# A minibinder against an N-acetyltransferase

The starting design was a 71-residue minibinder with three helices and a C-terminal tail, set against an N-acetyltransferase family protein from the Bacteroidota/Chlorobiota group. Every structure and binding outcome here was computed, and none was measured.

Target: MIIRNALEEDIPHILNIINEAIINTTSVYDYAPRTLQTQTEWFNKKINDNMPVVVGEIDGKVIAFGSYGIFRPWEGYRFSVEHSVYVDKNHRGKGLGKKLLKQLIEKAKLQGYHTMIAGIDATNLASISLHEKFGFKEAGRFKEVGHKFNTWLDLVFMQLML

Starting binder: MDFSEEETNKLIIKFLVDFIDNSDEVTEEAIEVARKEIKKTLGKMGASDKYIKKFFKKFKKQLKILDPYLN

Predicted structure:
Amino acid sequence: MIIRNALEEDIPHILNIINEAIINTTSVYDYAPRTLQTQTEWFNKKINDNMPVVVGEIDGKVIAFGSYGIFRPWEGYRFSVEHSVYVDKNHRGKGLGKKLLKQLIEKAKLQGYHTMIAGIDATNLASISLHEKFGFKEAGRFKEVGHKFNTWLDLVFMQLML
Amino acid sequence: MDFSEEETNKLIIKFLVDFIDNSDEVTEEAIEVARKEIKKTLGKMGASDKYIKKFFKKFKKQLKILDPYLN
């Protein structure tokens, strides 16, 4: 298993991973699958903003990706990032998300960021546990701020000081 | 004694953290070790066999989403 910076040729594979999450899970509070154009624009913006996009691959196949960006769009937040990690559904339980999150934390420290935020669906106890393992602490909960699959969703924010 | 949903979730998180500390992969062997520890620990706390079975089912469900999509 290899973790490396993403290349333009990885964008279709990243798209397939994020679209499965959008369609089938509450890990992304979005409804419509993305297009290749939209995902390419996302990738180019990460590069232009000097934000990492990392992929995990097994046997030359991209099966996971992760990134972070500025937590909120106002200049006072410029030292605060929020991360996302996605693992192909057929490769979960193999520690790939853990390895990607570790890489993102190290990259954020090297870039001089002060804190890293994760927004996690409250029923995702596995993700909460993984973040606690890395030293994240619950910073707050919002009741029913999300809506998907005709149900209201609670959101937990967890925070790591870098 | 049987625990509230909130306390159950907190306990599940503790067992999941232990699982992550002791295993790099979700295997049948690792799951069986966890089953024994859950039964032993919750049994000592007075939980019913019915509660322990339901608890473990919820715990196993979380193992399927370990390394989850993070937003």

The binder's helix 1 lay along the target helix running from Leu125 to Lys133, and Gln62 of helix 3 met that helix's beginning. In the tail, Tyr69 reached the target's Glu20 and Arg92, while Leu70 paired its backbone with the target strand at Val85. Substitutions and the residues they replaced always belong to the binder, and their contact partners to the target.

## The Leu125 patch and the tail

The first variant combined Ile13Tyr, Glu25Pro and Gln62Phe. Ile13 had packed against Leu125 and Ser129, Glu25 had grazed Gly93, and Gln62 had hydrogen-bonded to the backbone of Thr123, Leu125 and Ala126. Binding-wise, the variant was predicted to be impaired. No reliable pose emerged. Phenylalanine cannot make glutamine's side-chain hydrogen bonds, but any of the substitutions could have been responsible.

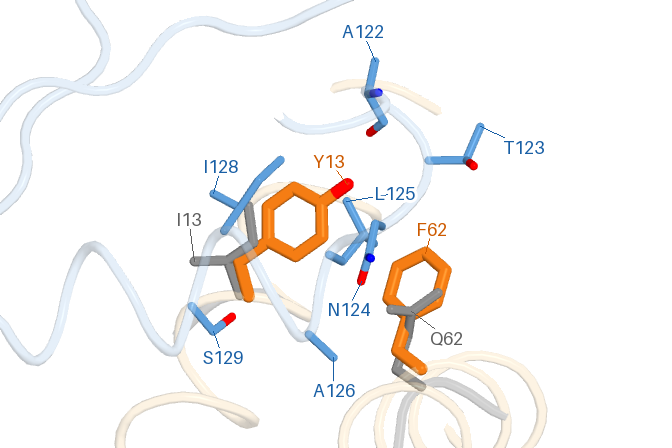
Ile13Tyr and Gln62Phe near the target's Thr123, Leu125 and Ser129, with old side chains gray, new ones orange and target residues blue. Dashes in these pictures mark polar contacts in a single prediction; only those that persist from model to model count as bonds in the text.

Asp67Ala removed a tail carboxylate that had brushed Arg92, Gly93 and Lys94. The variant probably bound about as strongly in the model. The pose shifted and Ala67 found no steady partner, suggesting that the aspartate had contributed little.

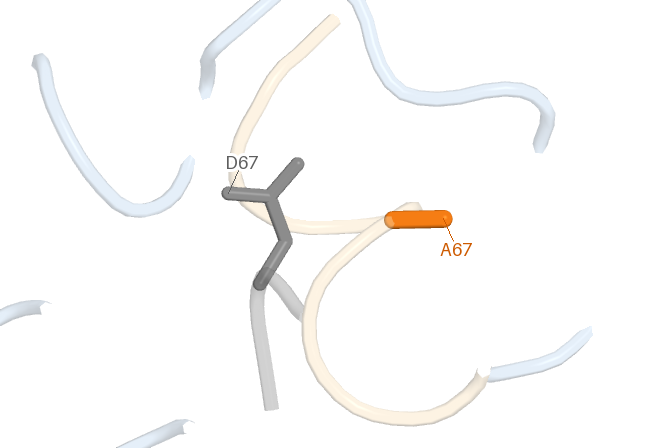
Asp67Ala, with no target residue close enough to be drawn.

Asn71Arg changed the last residue, which had lain loosely near Ser27, His83 and Tyr86. Predicted binding after Asn71Arg was tentatively unchanged. The arginine made no lasting contact, so its charge apparently went unused.

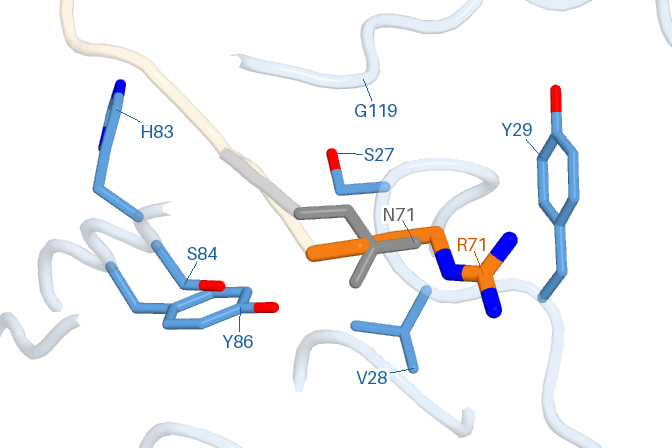
Asn71Arg near the target's Ser27, His83 and Tyr86.

Asn9Ile replaced a polar helix 1 residue that had rested on Leu125. Binding-wise, the prediction was worse, and the starting design remained the running best. The variant could not be placed with confidence. Isoleucine might seem a natural partner for leucine, and the contacts did not explain the loss.

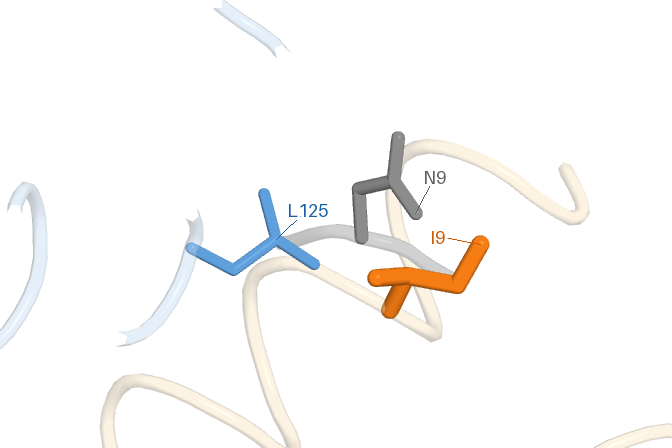
Asn9Ile beside the target's Leu125.

## Helix 1 and position 69

Ile20Met, Val33Lys and Tyr69Phe came together. Ile20 had packed against Ser129, Leu130 and Lys133, Val33 had no steady partner, and Tyr69 had hydrogen-bonded to Glu20 and Arg92. The variant was predicted to bind more strongly and became the running best. Met20 kept the same partners, Lys33 stayed off the target, and Phe69, lacking the hydroxyl, moved to Val87, Gly97 and Leu130. That nonpolar setting plausibly suited the ring, although no substitution could be credited alone.

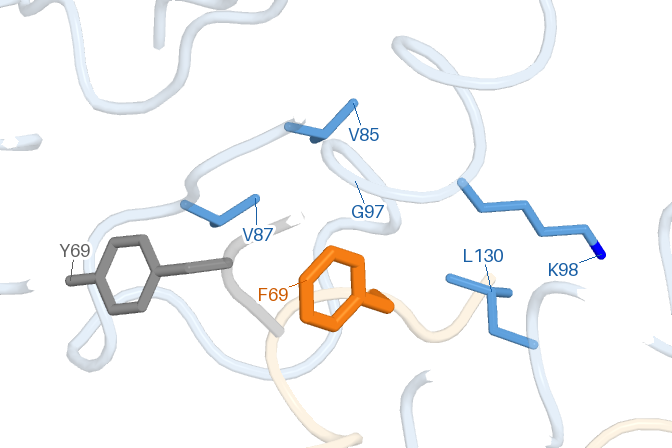
Tyr69Phe with the target's Val87, Gly97 and Leu130.

The next variant carried Ser4Thr, Asn9Asp and Phe69Asn. Ser4 had made no steady contact, Asn9 had touched Leu125, and Phe69 had occupied its new site by Leu130. Predicted binding to the target was reduced. Thr4 stayed free and Asp9 kept Leu125, while Asn69 traded the ring's packing for a hydrogen bond to His83. The cause could not be assigned to one position.

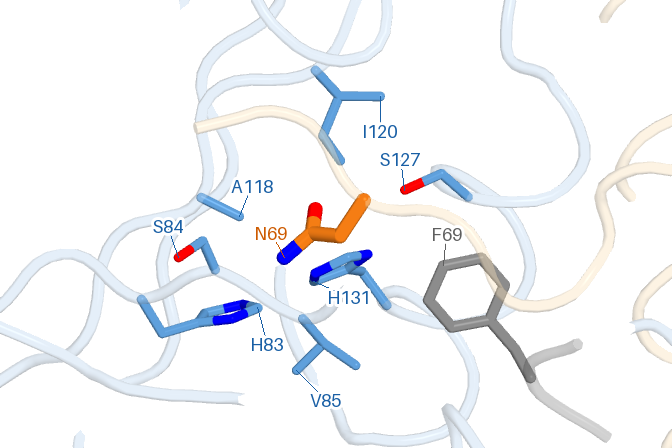
Phe69Asn near the target's His83, Ser84 and Val85.

Val17Ala shortened a side chain that had packed on Ser129 and Lys133, and Val26Leu enlarged one that by now had no steady contact. Binding-wise, the variant was computed to be about the same. Ala17 still touched Lys133 and hydrogen-bonded through its backbone to Ser129, while Leu26 remained free. Position 17 seemed able to manage with less bulk.

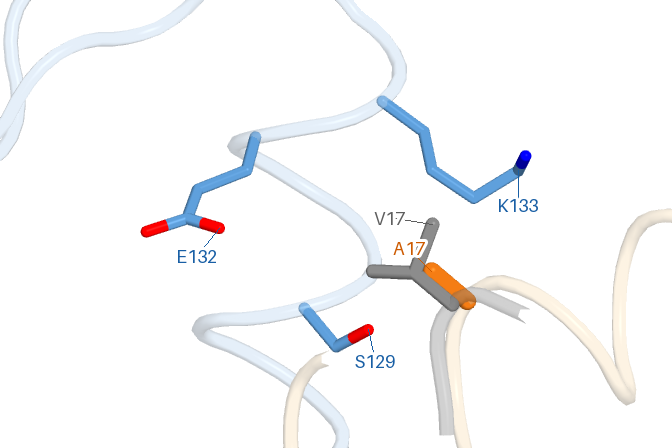
Val17Ala beside the target's Ser129, Glu132 and Lys133.

Met20Phe put a ring where methionine had spanned Ser129, Leu130 and Lys133. The variant was expected to bind less strongly. Phe20 kept only Lys133, and Val17 lost its contact with that lysine; a new salt bridge from Asp24 to Lys98 did not compensate. A rigid ring probably fitted this surface less well than a flexible chain.

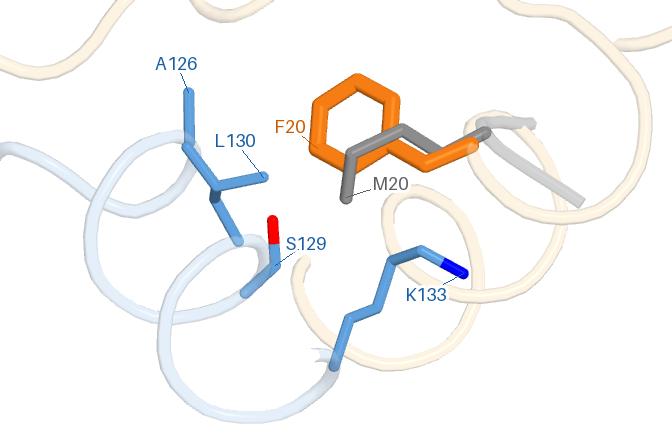
Met20Phe with the target's Ser129, Leu130 and Lys133.

Asn9Met, Ile13Tyr and Asp21Glu were then combined. Asn9 had touched Leu125, Ile13 had nestled among Leu125, Ile128 and Ser129, and Asp21 had formed a salt bridge with Lys133. Predicted binding was sharply reduced. As with the earlier Tyr13 variant, no trustworthy pose was found. Crowding at position 13 was a possible cause, though never isolated.

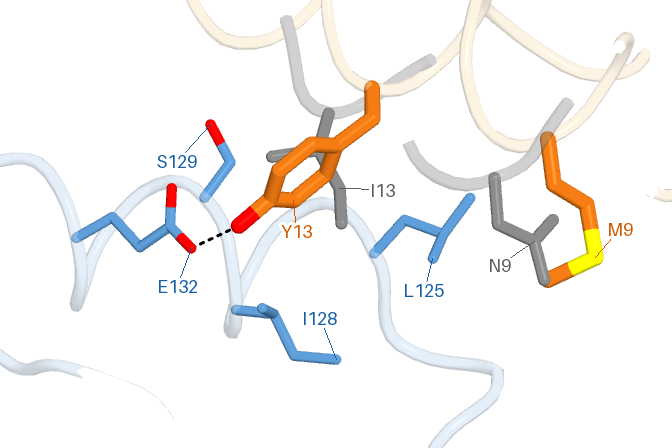
Ile13Tyr and Asn9Met near the target's Leu125, Ile128 and Ser129.

## The Gly93 loop and the target helix

Ile13Glu, Gln62Ser and Asp67Asn altered separate regions. Ile13 and Gln62 had both packed on Leu125, with Gln62 also bonding to the nearby backbone, and in the running best Asp67 had a salt bridge to Arg92. Binding-wise, the variant was predicted to be severely impaired. It had no dependable pose. A charge on the nonpolar patch, or a serine too short to reach the backbone, could each have been costly.

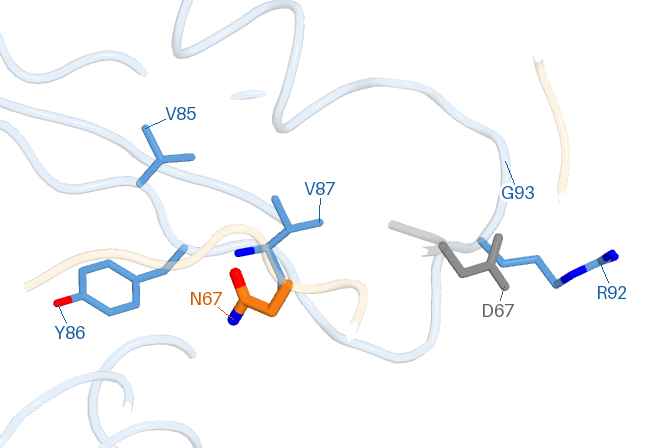
Asp67Asn near the target's Val87, Arg92 and Gly93.

Asn9Asp returned, this time with Pro68Gly. Asn9 had rested on Leu125 and Pro68 on Val87. The variant probably bound more strongly in the model, and it became the running best. The pose shifted, Asp9 kept Leu125, and Gly68 formed a backbone hydrogen bond with Gly93. Replacing proline frees the backbone and supplies an amide hydrogen, which may have helped, but the aspartate's share was unknown.

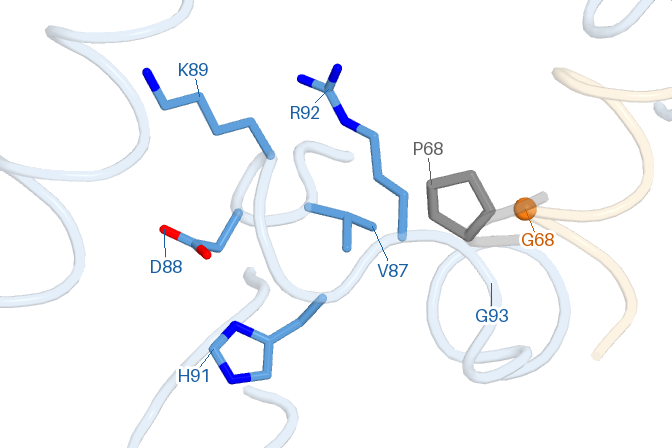
Pro68Gly with the target's Val87, Arg92 and Gly93.

Met20Lys, Leu66Val and Leu70Phe followed. Met20 had covered Ser129, Leu130 and Lys133, Leu66 had touched Ala126, and Leu70 had lately lain against Lys98. Predicted binding was greatly reduced. In a shifted pose, Lys20 hydrogen-bonded to Ala126 and Ser129 but left Leu130, Val66 kept Ala126, and Phe70 moved to His83, Val85 and His131. The tail lost its bonds to Gly93 and Lys94, and a positive charge beside Lys133 may have added to the cost.

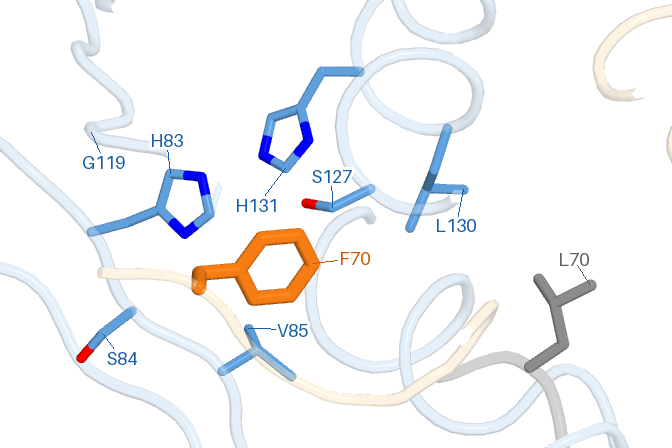
Leu70Phe near the target's His83, Val85 and His131.

Leu66Tyr, Asp67Phe and Asn71Asp all fell in the tail. Leu66 had packed on Ala126, Asp67 had skimmed Gly93, and Asn71 had paired its backbone with Lys94. Binding-wise, the prediction was far worse. Tyr66 reached Leu130 and Phe67 took over the bond to Gly93, but Phe69 lost Gly97 and Leu130, and Asp71 came loose. The added rings seemed to have displaced existing contacts as the pose moved.

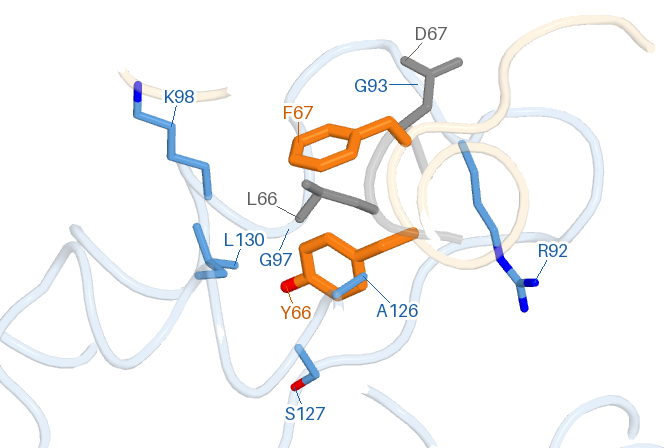
Leu66Tyr and Asp67Phe with the target's Gly93, Ala126 and Leu130.

Val17Gln, Met20Ile and Gly68Ala were tried together. Val17 had touched Ser129, Met20 had bridged Ser129, Leu130 and Lys133, and Gly68 had bonded to Gly93. The variant was expected to bind much less strongly. Gln17 gained a hydrogen bond to Glu132, but the pose shifted, Ile20 held only Leu130, and Ala68 left Gly93. Poorer seating of helix 1 was a plausible reason, since Ile13 also lost Ile128.

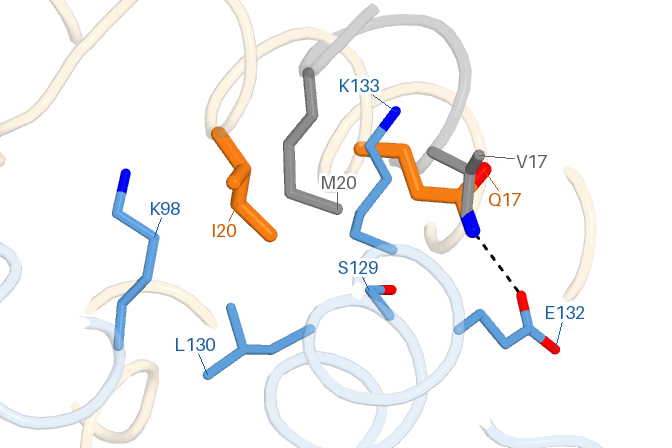
Val17Gln and Met20Ile near the target's Leu130, Glu132 and Lys133.

Leu16Tyr, Asp21Gln and Gln62Asn each changed a contact with the target helix. Leu16 had packed on Leu125 and Ser129, Asp21 had paired with Lys133, and Gln62 had bonded to the backbone around Leu125. Predicted binding fell steeply. With no credible pose, the added bulk, lost charge and shortened amide all remained suspects.

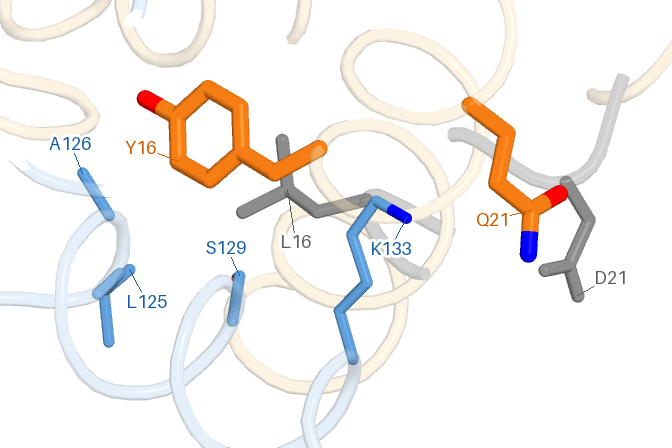
Leu16Tyr and Asp21Gln with the target's Leu125, Ser129 and Lys133.

Gly68Ala was next made alone, at the residue whose backbone had bonded to Gly93. Binding-wise, the variant was predicted to be essentially unchanged. Ala68 kept that bond and touched Arg92. The methyl group was apparently tolerated, so it could not by itself explain the earlier loss with Val17Gln and Met20Ile.

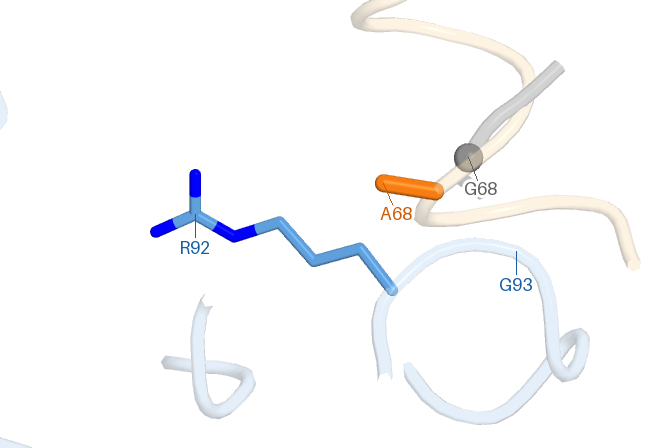
Gly68Ala beside the target's Arg92 and Gly93.

## Around Ser129 and Leu130

Ile13Leu, Asp67Ser and Phe69Tyr formed another variant. Ile13 had contacted Leu125, Ile128 and Ser129, Asp67 had grazed Gly93, and Phe69 had lain on Gly97 and Leu130. The variant probably bound far less strongly in the model. Leu13 kept the same partners and Ser67 stayed marginal, while Tyr69 swung back to Glu20 and Asn71 lost Lys94. The rearranged tail was the likeliest explanation, though an unproven one.

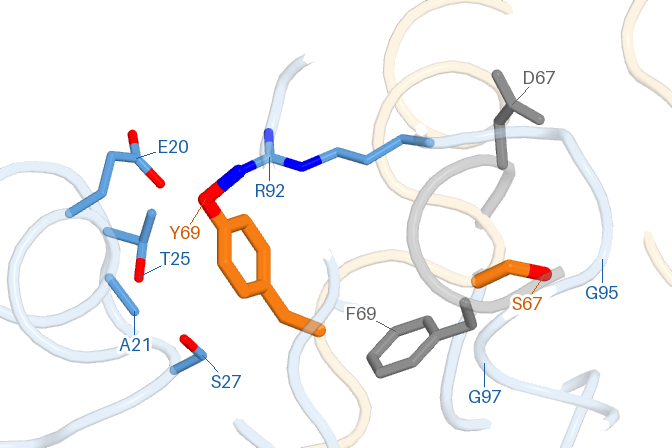
Phe69Tyr and Asp67Ser near the target's Glu20, Thr25 and Arg92.

Leu16Asp and Leu66His replaced leucines that had packed on Leu125 and Ser129, and on Ala126, respectively. Predicted binding was heavily reduced. Asp16 hydrogen-bonded to Ser129 but gave up Leu125, His66 made only glancing contacts, and the shifted tail lost its hold at Gly93, Gly97 and Leu130. Polar groups probably made poor substitutes for this nonpolar packing.

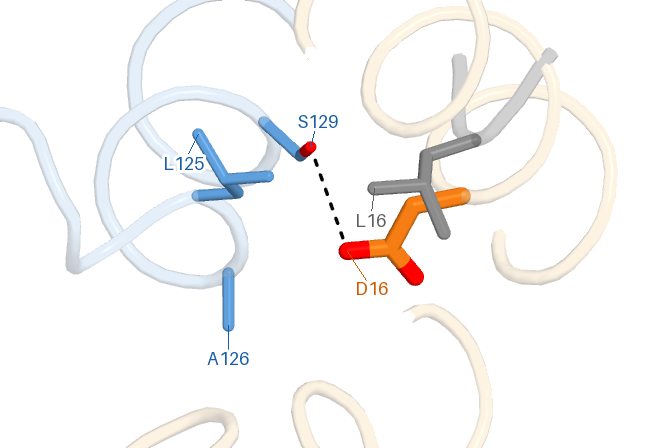
Leu16Asp with the target's Leu125, Ala126 and Ser129.

Phe69Asn, made alone, removed the ring that had rested on Gly97 and Leu130. Binding-wise, the variant was predicted to be improved, and it became the running best. In a new pose, Asn69 packed on Ser27 and Tyr86 and hydrogen-bonded to Val87 and Asn124, while the bond to Gly93 passed from Gly68 to Leu66. The small amide perhaps let the tail settle along the target strand. Phe69Asn had earlier been part of a losing variant containing Thr4 and Pro68, so its value seemed to depend on context.

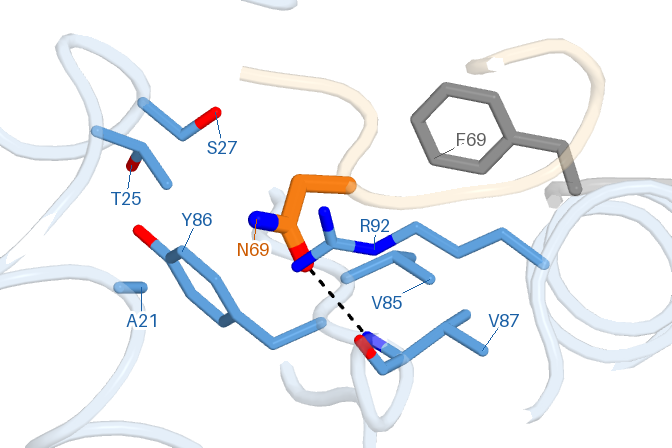
Phe69Asn near the target's Ser27, Tyr86 and Val87.

## The assembled interface

That last variant was the best overall, with a confident modelled interface and far better predicted binding than the start. It carried Asn9Asp, Ile20Met, Val33Lys, Pro68Gly and Tyr69Asn.

Final binder: MDFSEEETDKLIIKFLVDFMDNSDEVTEEAIEKARKEIKKTLGKMGASDKYIKKFFKKFKKQLKILDGNLN

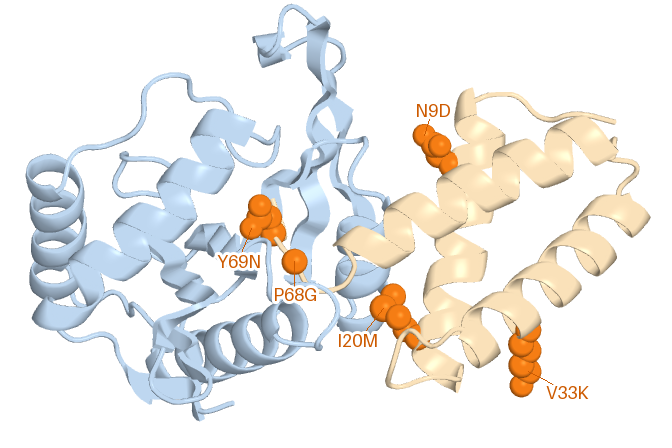
The final complex, with the target pale blue, the binder pale orange and side chains that differ from the start as orange spheres.

Against the target helix, the predictions favored aliphatic side chains at binder positions 12, 13 and 16 over Leu125, a small residue at 17, and a flexible methionine at 20 across Ser129, Leu130 and Lys133. The best design also retained Asp21 opposite Lys133 and Gln62 for bonding to the backbone around Leu125, although neither was tested alone.

In the tail, they favored glycine or alanine at 68 and, with Gly68 present, asparagine at 69. Leu66 covered Ala126, Leu70 packed among Val85, Leu101, Leu130 and His131, and hydrogen bonds ran from the tail to the target backbone at Gly93, Gly97 and the Val85 strand.

The clearest things to avoid were isoleucine at 9 and phenylalanine at 20, each unfavorable alone. Tyrosine or a charge at 13 or 16, lysine at 20, and added rings at 66, 67 or 70 also appeared only in variants predicted to bind worse, though always alongside other substitutions.